# Antibody substitutions against ribosomal protein bL12

The target was bL12, a protein of the large ribosomal subunit, from Phytoplasma australiense. The site lay across helices and neighboring loops, combining leucines, charged side chains and accessible backbone.

Target sequence: MAKLTKELFISALKEMSLLEIKELLDGLKEEFGIDPNALAVASAGPSNAPEAEEKTEFTVVMKNFGKNRLPVIKVIREITGLGLLDADKFIKVPDQKVKENVSKALAEDIKAKLEQAGAVIELQ

Starting antibody Fv: VH: EVQLLESGGGLVQPGGSLRLSCAASGFTFSTYVMSWVRQAPGKGLEWVSAIDSSEGSTYYADSVKGRFTISRDNSKNTLYLQMNSLRDEDTAVYYCAKDGEGDNPFGFGDWGQGTLVTVSS VL: DIQMTQSPSSLSASVGDRVTITCQASQDIRDYLNWYQQRPGKAPKLLIFEASTLHTGVPSRFSGSGSGTDFTFTISSLQPEDIATYYCQQDLSPPWTFGQGTKLEIK

Numbering runs sequentially along each chain shown, without an antibody numbering scheme. All structures were modeled, so every outcome is a prediction rather than a measurement.

At the start, the heavy chain covered the target stretch from Gly83 to Asp86, while the light chain mainly faced target Phe65, Arg69 and Lys92. The contacts came from the antibody's complementarity-determining regions (CDRs). Each variant was built from, and compared with, the best design so far, called the template.

1. Heavy-chain p.Phe106Leu, in CDR-H3, was disfavored by the calculation. Phenylalanine had rested against target Arg69, whereas the leucine variant could not be placed reliably. An aromatic face can interact favorably with arginine, so hydrophobicity alone may have been a poor replacement.

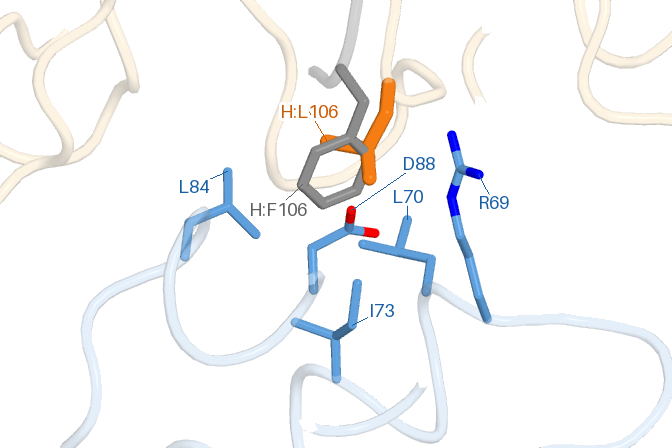
Heavy-chain p.Phe106Leu is shown with the old side chain gray, the new one orange, and target Arg69, Leu70, Ile73, Leu84 and Asp88 blue. These views use one predicted model apiece and draw its polar contacts as dashes; a bond that most other predictions lack is treated as absent in the text.

2. Light-chain p.Glu50Gly, in CDR-L2, was expected to hurt. Glutamate had formed a salt bridge with target Arg69, a pairing of opposite charges that glycine cannot supply. That loss was a plausible cause, although the new complex was too uncertain to inspect.

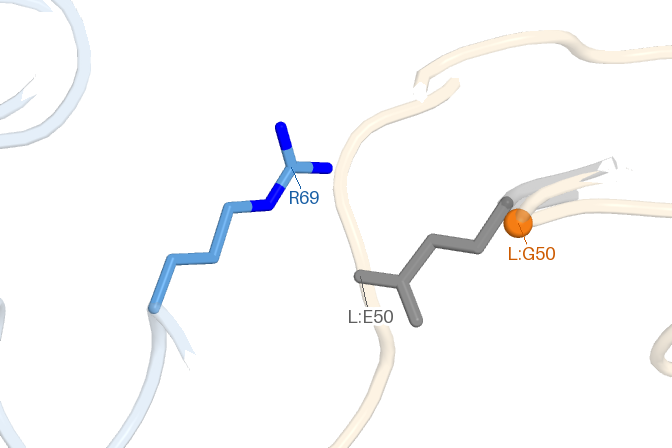
Light-chain p.Glu50Gly appears beside target Arg69, with the variant laid onto the earlier pose.

3. Light-chain p.Trp96Phe, in CDR-L3, left the prediction essentially unchanged. The smaller ring still met target Leu85, suggesting that either aromatic sufficed. Elsewhere, heavy-chain Asp52 gained packing against target Asp86, and heavy-chain Ser53 a hydrogen bond to the target Leu84 backbone. With no net advantage, the substitution was not kept.

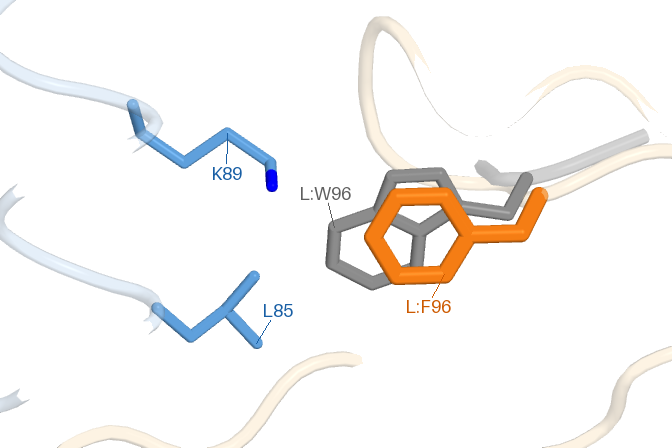
Light-chain p.Trp96Phe is drawn with target Leu85 and Lys89.

4. The calculation was indifferent to light-chain p.Tyr32Phe, in CDR-L1, and the template stayed. Both rings lay against target Phe65, Arg69 and Lys92, so the tyrosine hydroxyl appeared to contribute little.

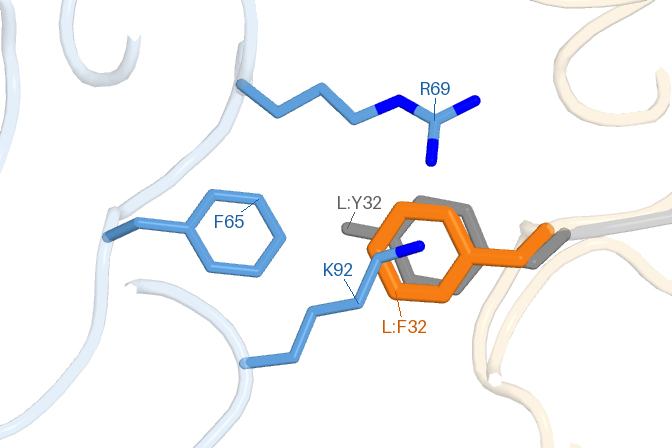
Target Phe65, Arg69 and Lys92 accompany light-chain p.Tyr32Phe.

5. Heavy-chain p.Phe106Ile was expected to hurt. Replacing the ring beside target Arg69 with a branched aliphatic side chain yielded no dependable binding geometry. As with leucine, the missing flat surface may have mattered.

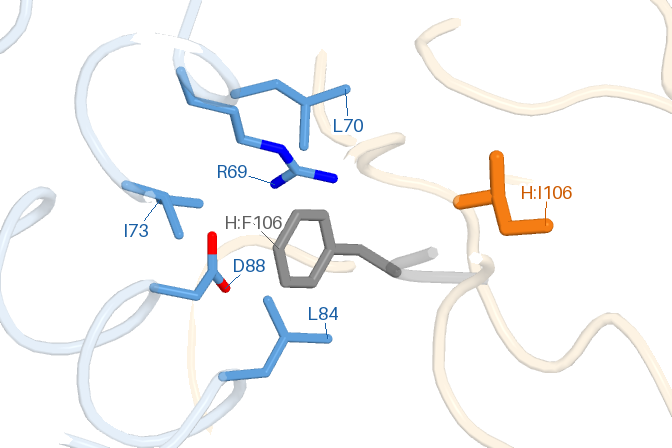
Heavy-chain p.Phe106Ile is overlaid on the earlier pose with target Arg69, Leu70, Ile73, Leu84 and Asp88.

6. Heavy-chain p.Phe106Ser was also disfavored. Small, polar serine offered neither the bulk nor the ring that had contacted target Arg69, and the antibody's placement became uncertain. Three nonaromatic replacements now pointed toward a preference for a ring.

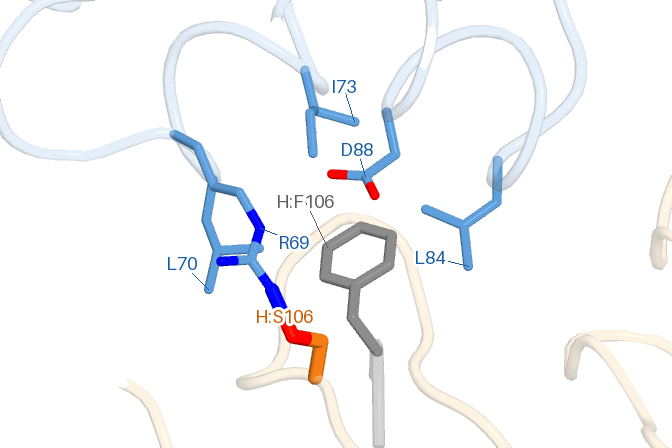
Heavy-chain p.Phe106Ser is shown among target Arg69, Leu70, Ile73, Leu84 and Asp88.

7. Together, heavy-chain p.Pro105Tyr and p.Phe106Trp made no appreciable predicted difference and were not adopted. Proline had packed against target Leu70 and Leu84, but tyrosine only grazed Leu70. Tryptophan lost the packing on target Arg69 and found no consistent partner. The contacts did not explain why these losses were tolerated.

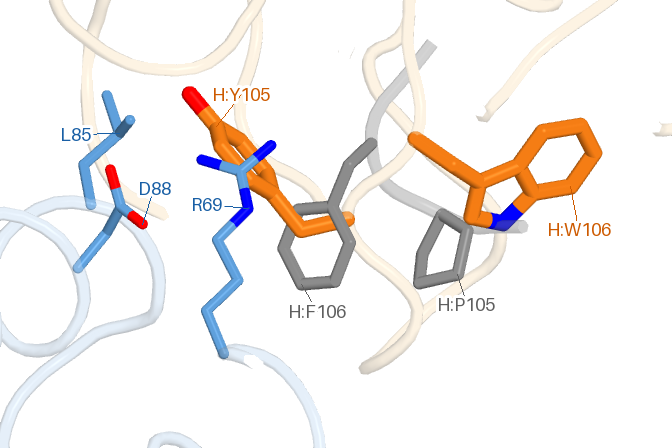
Heavy-chain p.Pro105Tyr and p.Phe106Trp appear with target Arg69, Leu85 and Asp88, the old binder laid onto the new pose.

8. Heavy-chain p.Asp52Glu, in CDR-H2, was disfavored by the calculation. Aspartate had nestled against target Gly83 and Leu85 and hydrogen-bonded to the backbone of Leu84, Leu85 and Asp86, despite the nearby negative charge of Asp86. No trustworthy arrangement emerged with glutamate. Since the charge was conserved, the extra methylene probably spoiled a closely spaced set of bonds.

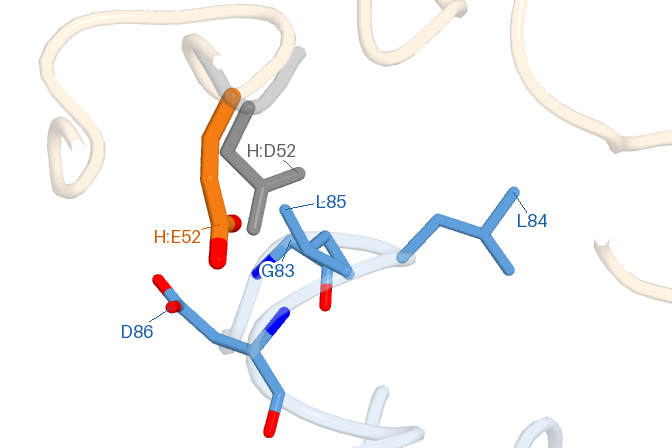
Heavy-chain p.Asp52Glu is superimposed on the earlier pose beside target Gly83, Leu84, Leu85 and Asp86.

9. Heavy-chain p.Tyr59Trp, also in CDR-H2, was expected to hurt. Tyrosine had contacted target Leu85 and Lys89 and hydrogen-bonded to Asp86; the new complex could not be modeled with confidence. Tryptophan, larger and lacking the hydroxyl, may have been unable to fill both roles.

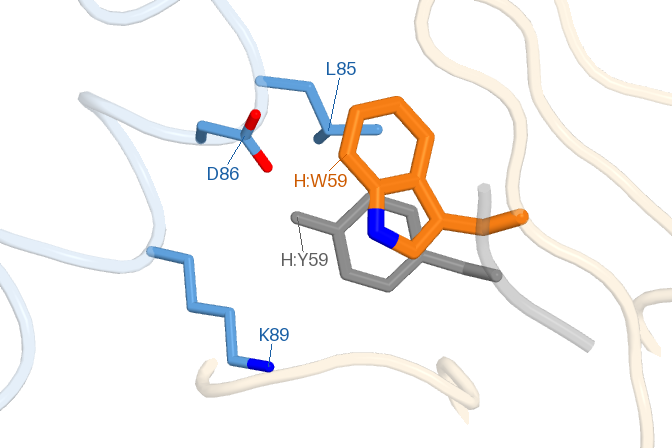
Heavy-chain p.Tyr59Trp is drawn with target Leu85, Asp86 and Lys89.

10. Light-chain p.Leu92Asp, in CDR-L3, was favored by the calculation, and this variant became the template. Both residues used their backbone to hydrogen-bond to target Lys92, so the contacts alone did not explain the gain. A negative side chain near that lysine plausibly improved the electrostatic match.

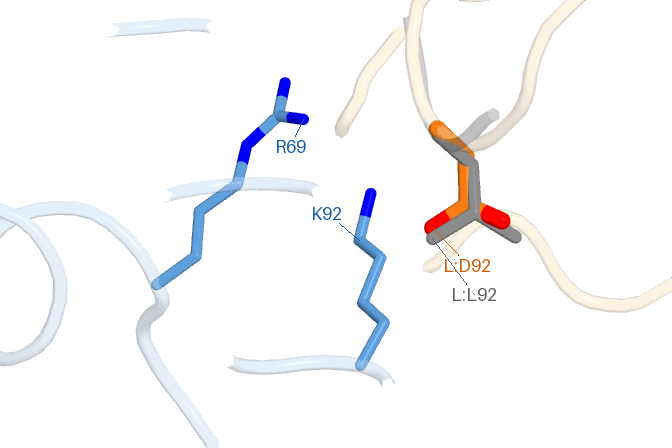
Light-chain p.Leu92Asp appears with target Arg69 and Lys92, the old binder overlaid on the new pose.

11. Heavy-chain p.Val33Arg, in CDR-H1, was strongly disfavored. Valine had sat against target Leu84 and Leu85, and with arginine no credible placement was found. A long, charged side chain was probably hard to accommodate against these hydrophobic neighbors.

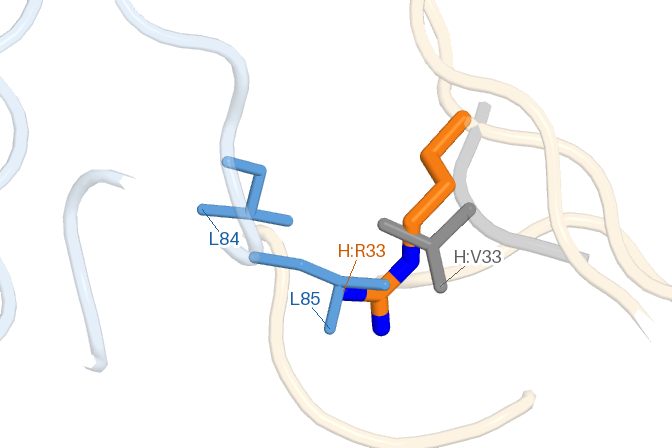
Target Leu84 and Leu85 are shown with heavy-chain p.Val33Arg.

12. Heavy-chain p.Val33Ala was expected to help, and it joined light-chain Asp92 in the template. Alanine kept the contact with target Leu85 but gave up Leu84, whose backbone gained a hydrogen bond from heavy-chain Ser53. A smaller residue may have let CDR-H2 settle more comfortably, consistent with the result for arginine.

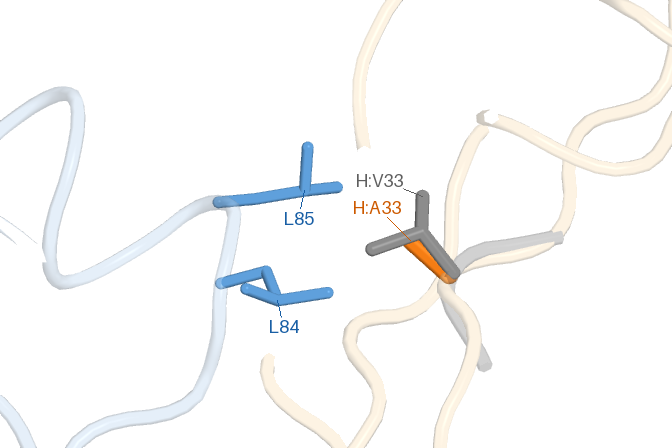
Target Leu84 and Leu85 are shown with heavy-chain p.Val33Ala.

13. Heavy-chain p.Asp52Leu with p.Asp103Ile was expected to hurt greatly. The variant had no reliable orientation on the target. Leucine could not reproduce the hydrogen bonds from Asp52 to the target backbone at Leu84 through Asp86, whereas Asp103, in CDR-H3, had merely brushed target Leu70. Position 52 was the likelier cause, but neither substitution was tested alone.

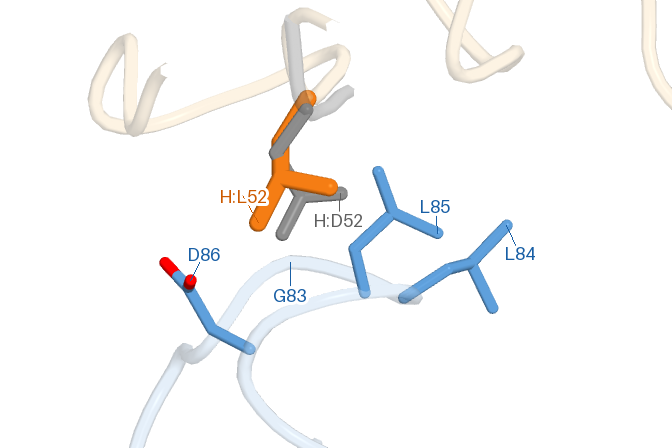
Heavy-chain p.Asp52Leu is laid onto the earlier pose with target Gly83, Leu84, Leu85 and Asp86.

14. Combining heavy-chain p.Tyr59Ser with light-chain p.Tyr32Phe was heavily disfavored. Serine lost the contacts with target Leu85 and Asp86, while phenylalanine retained those with Phe65, Arg69 and Lys92. The heavy-chain Ser53 hydrogen bond disappeared, as did a salt bridge that light-chain Asp92 made to target Lys92 in this template. Light-chain Glu50 regained its bridge to target Arg69, and the light-chain Asp91 backbone bonded to target Lys92, without compensating. Because p.Tyr32Phe alone had been neutral earlier, losing heavy-chain Tyr59 probably drove the decline.

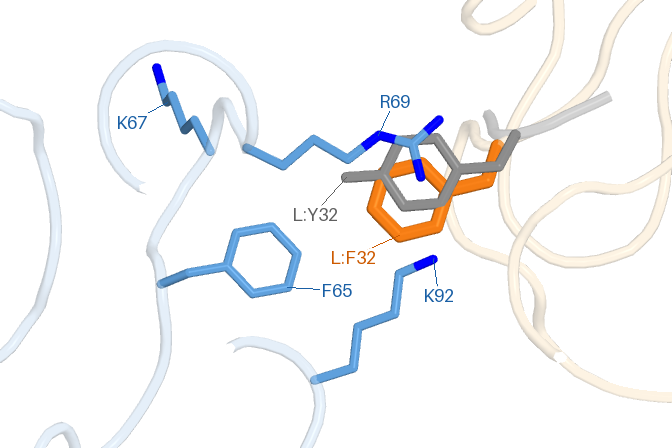
Light-chain p.Tyr32Phe is drawn with target Phe65, Lys67, Arg69 and Lys92.

15. Light-chain p.Asp92Leu, a return to the starting residue, was expected to hurt substantially. Leucine leaned against target Lys92 but made neither the salt bridge nor the backbone hydrogen bond of aspartate. This supported the inference that charge pairing mattered here, and aspartate stayed.

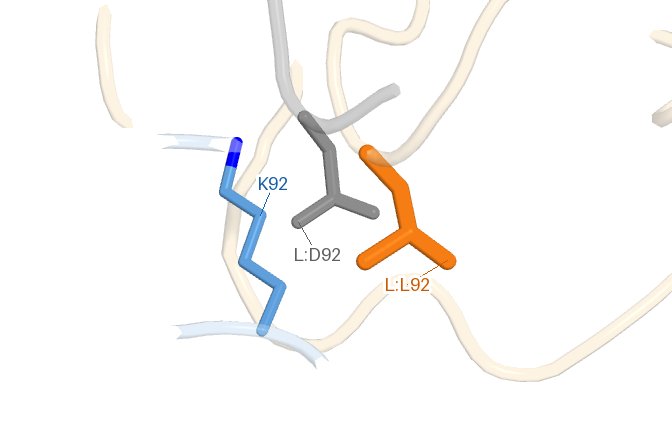
Light-chain p.Asp92Leu appears beside target Lys92.

16. Heavy-chain p.Ser53Asp with p.Ser54Arg, both in CDR-H2, was favored by the calculation and carried forward. Asp53 preserved the hydrogen bond to the target Leu84 backbone, packed against that residue and formed a salt bridge with target Arg77. Where Ser54 had lacked a stable contact, Arg54 hydrogen-bonded to the backbone of target Arg77, Gly81 and Leu82 and lay against Arg77, Gly81 and Gly83. The bridge from light-chain Glu50 to target Arg69 also reappeared. Heavy-chain Asp53 may have offset repulsion between the new arginine and target Arg77, but neither substitution could be credited separately.

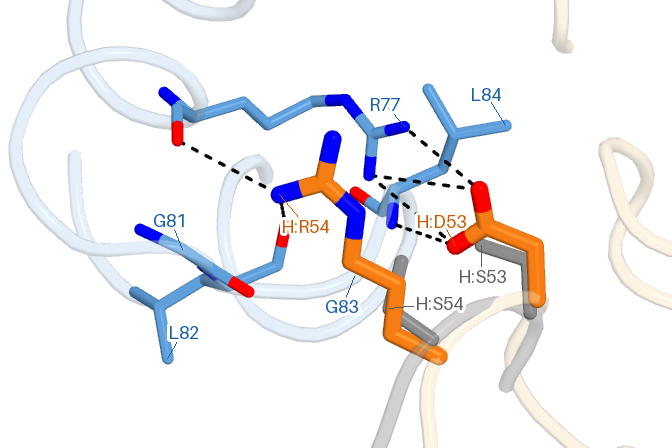
Heavy-chain p.Ser53Asp and p.Ser54Arg are shown with target Arg77, Gly81, Leu82, Gly83 and Leu84.

Variant 16 was the best design overall, strongly favored over the start and with a confidently modeled interface. It carried heavy-chain p.Val33Ala, p.Ser53Asp and p.Ser54Arg, plus light-chain p.Leu92Asp.

Final design: VH: EVQLLESGGGLVQPGGSLRLSCAASGFTFSTYAMSWVRQAPGKGLEWVSAIDDREGSTYYADSVKGRFTISRDNSKNTLYLQMNSLRDEDTAVYYCAKDGEGDNPFGFGDWGQGTLVTVSS VL: DIQMTQSPSSLSASVGDRVTITCQASQDIRDYLNWYQQRPGKAPKLLIFEASTLHTGVPSRFSGSGSGTDFTFTISSLQPEDIATYYCQQDDSPPWTFGQGTKLEIK

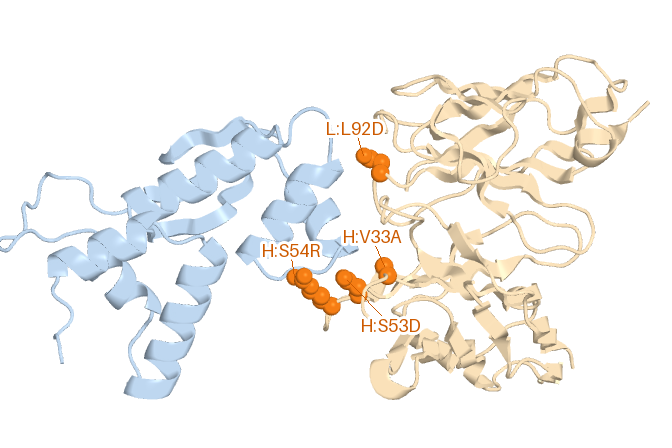
The whole final complex is shown with the target pale blue, the binder pale orange and the side chains that differ from the start as orange spheres.

Against this target, the predictions favored a heavy chain that hydrogen-bonded to the accessible backbone while covering the adjacent leucines. That meant a short aspartate at heavy-chain 52, a small alanine at 33, and a tyrosine at 59 reaching both target Leu85 and Asp86. Heavy-chain Asp53 and Arg54, as a pair, extended the interface to target Arg77 and the nearby loop.

Around target Arg69 and Lys92, the predictions favored acids and aromatic rings. Light-chain Glu50 and Asp92 supplied opposite charges, as did light-chain Asp91, which was never varied. Heavy-chain Phe106 and light-chain Tyr32 supplied rings. Phenylalanine was tolerated at light-chain 32, and also at light-chain 96 against target Leu85.

The calculations argued against nonaromatic residues at heavy-chain 106, a bulky charged residue at heavy-chain 33, lengthening heavy-chain Asp52, replacing heavy-chain Tyr59, and removing the acid at light-chain 50 or 92.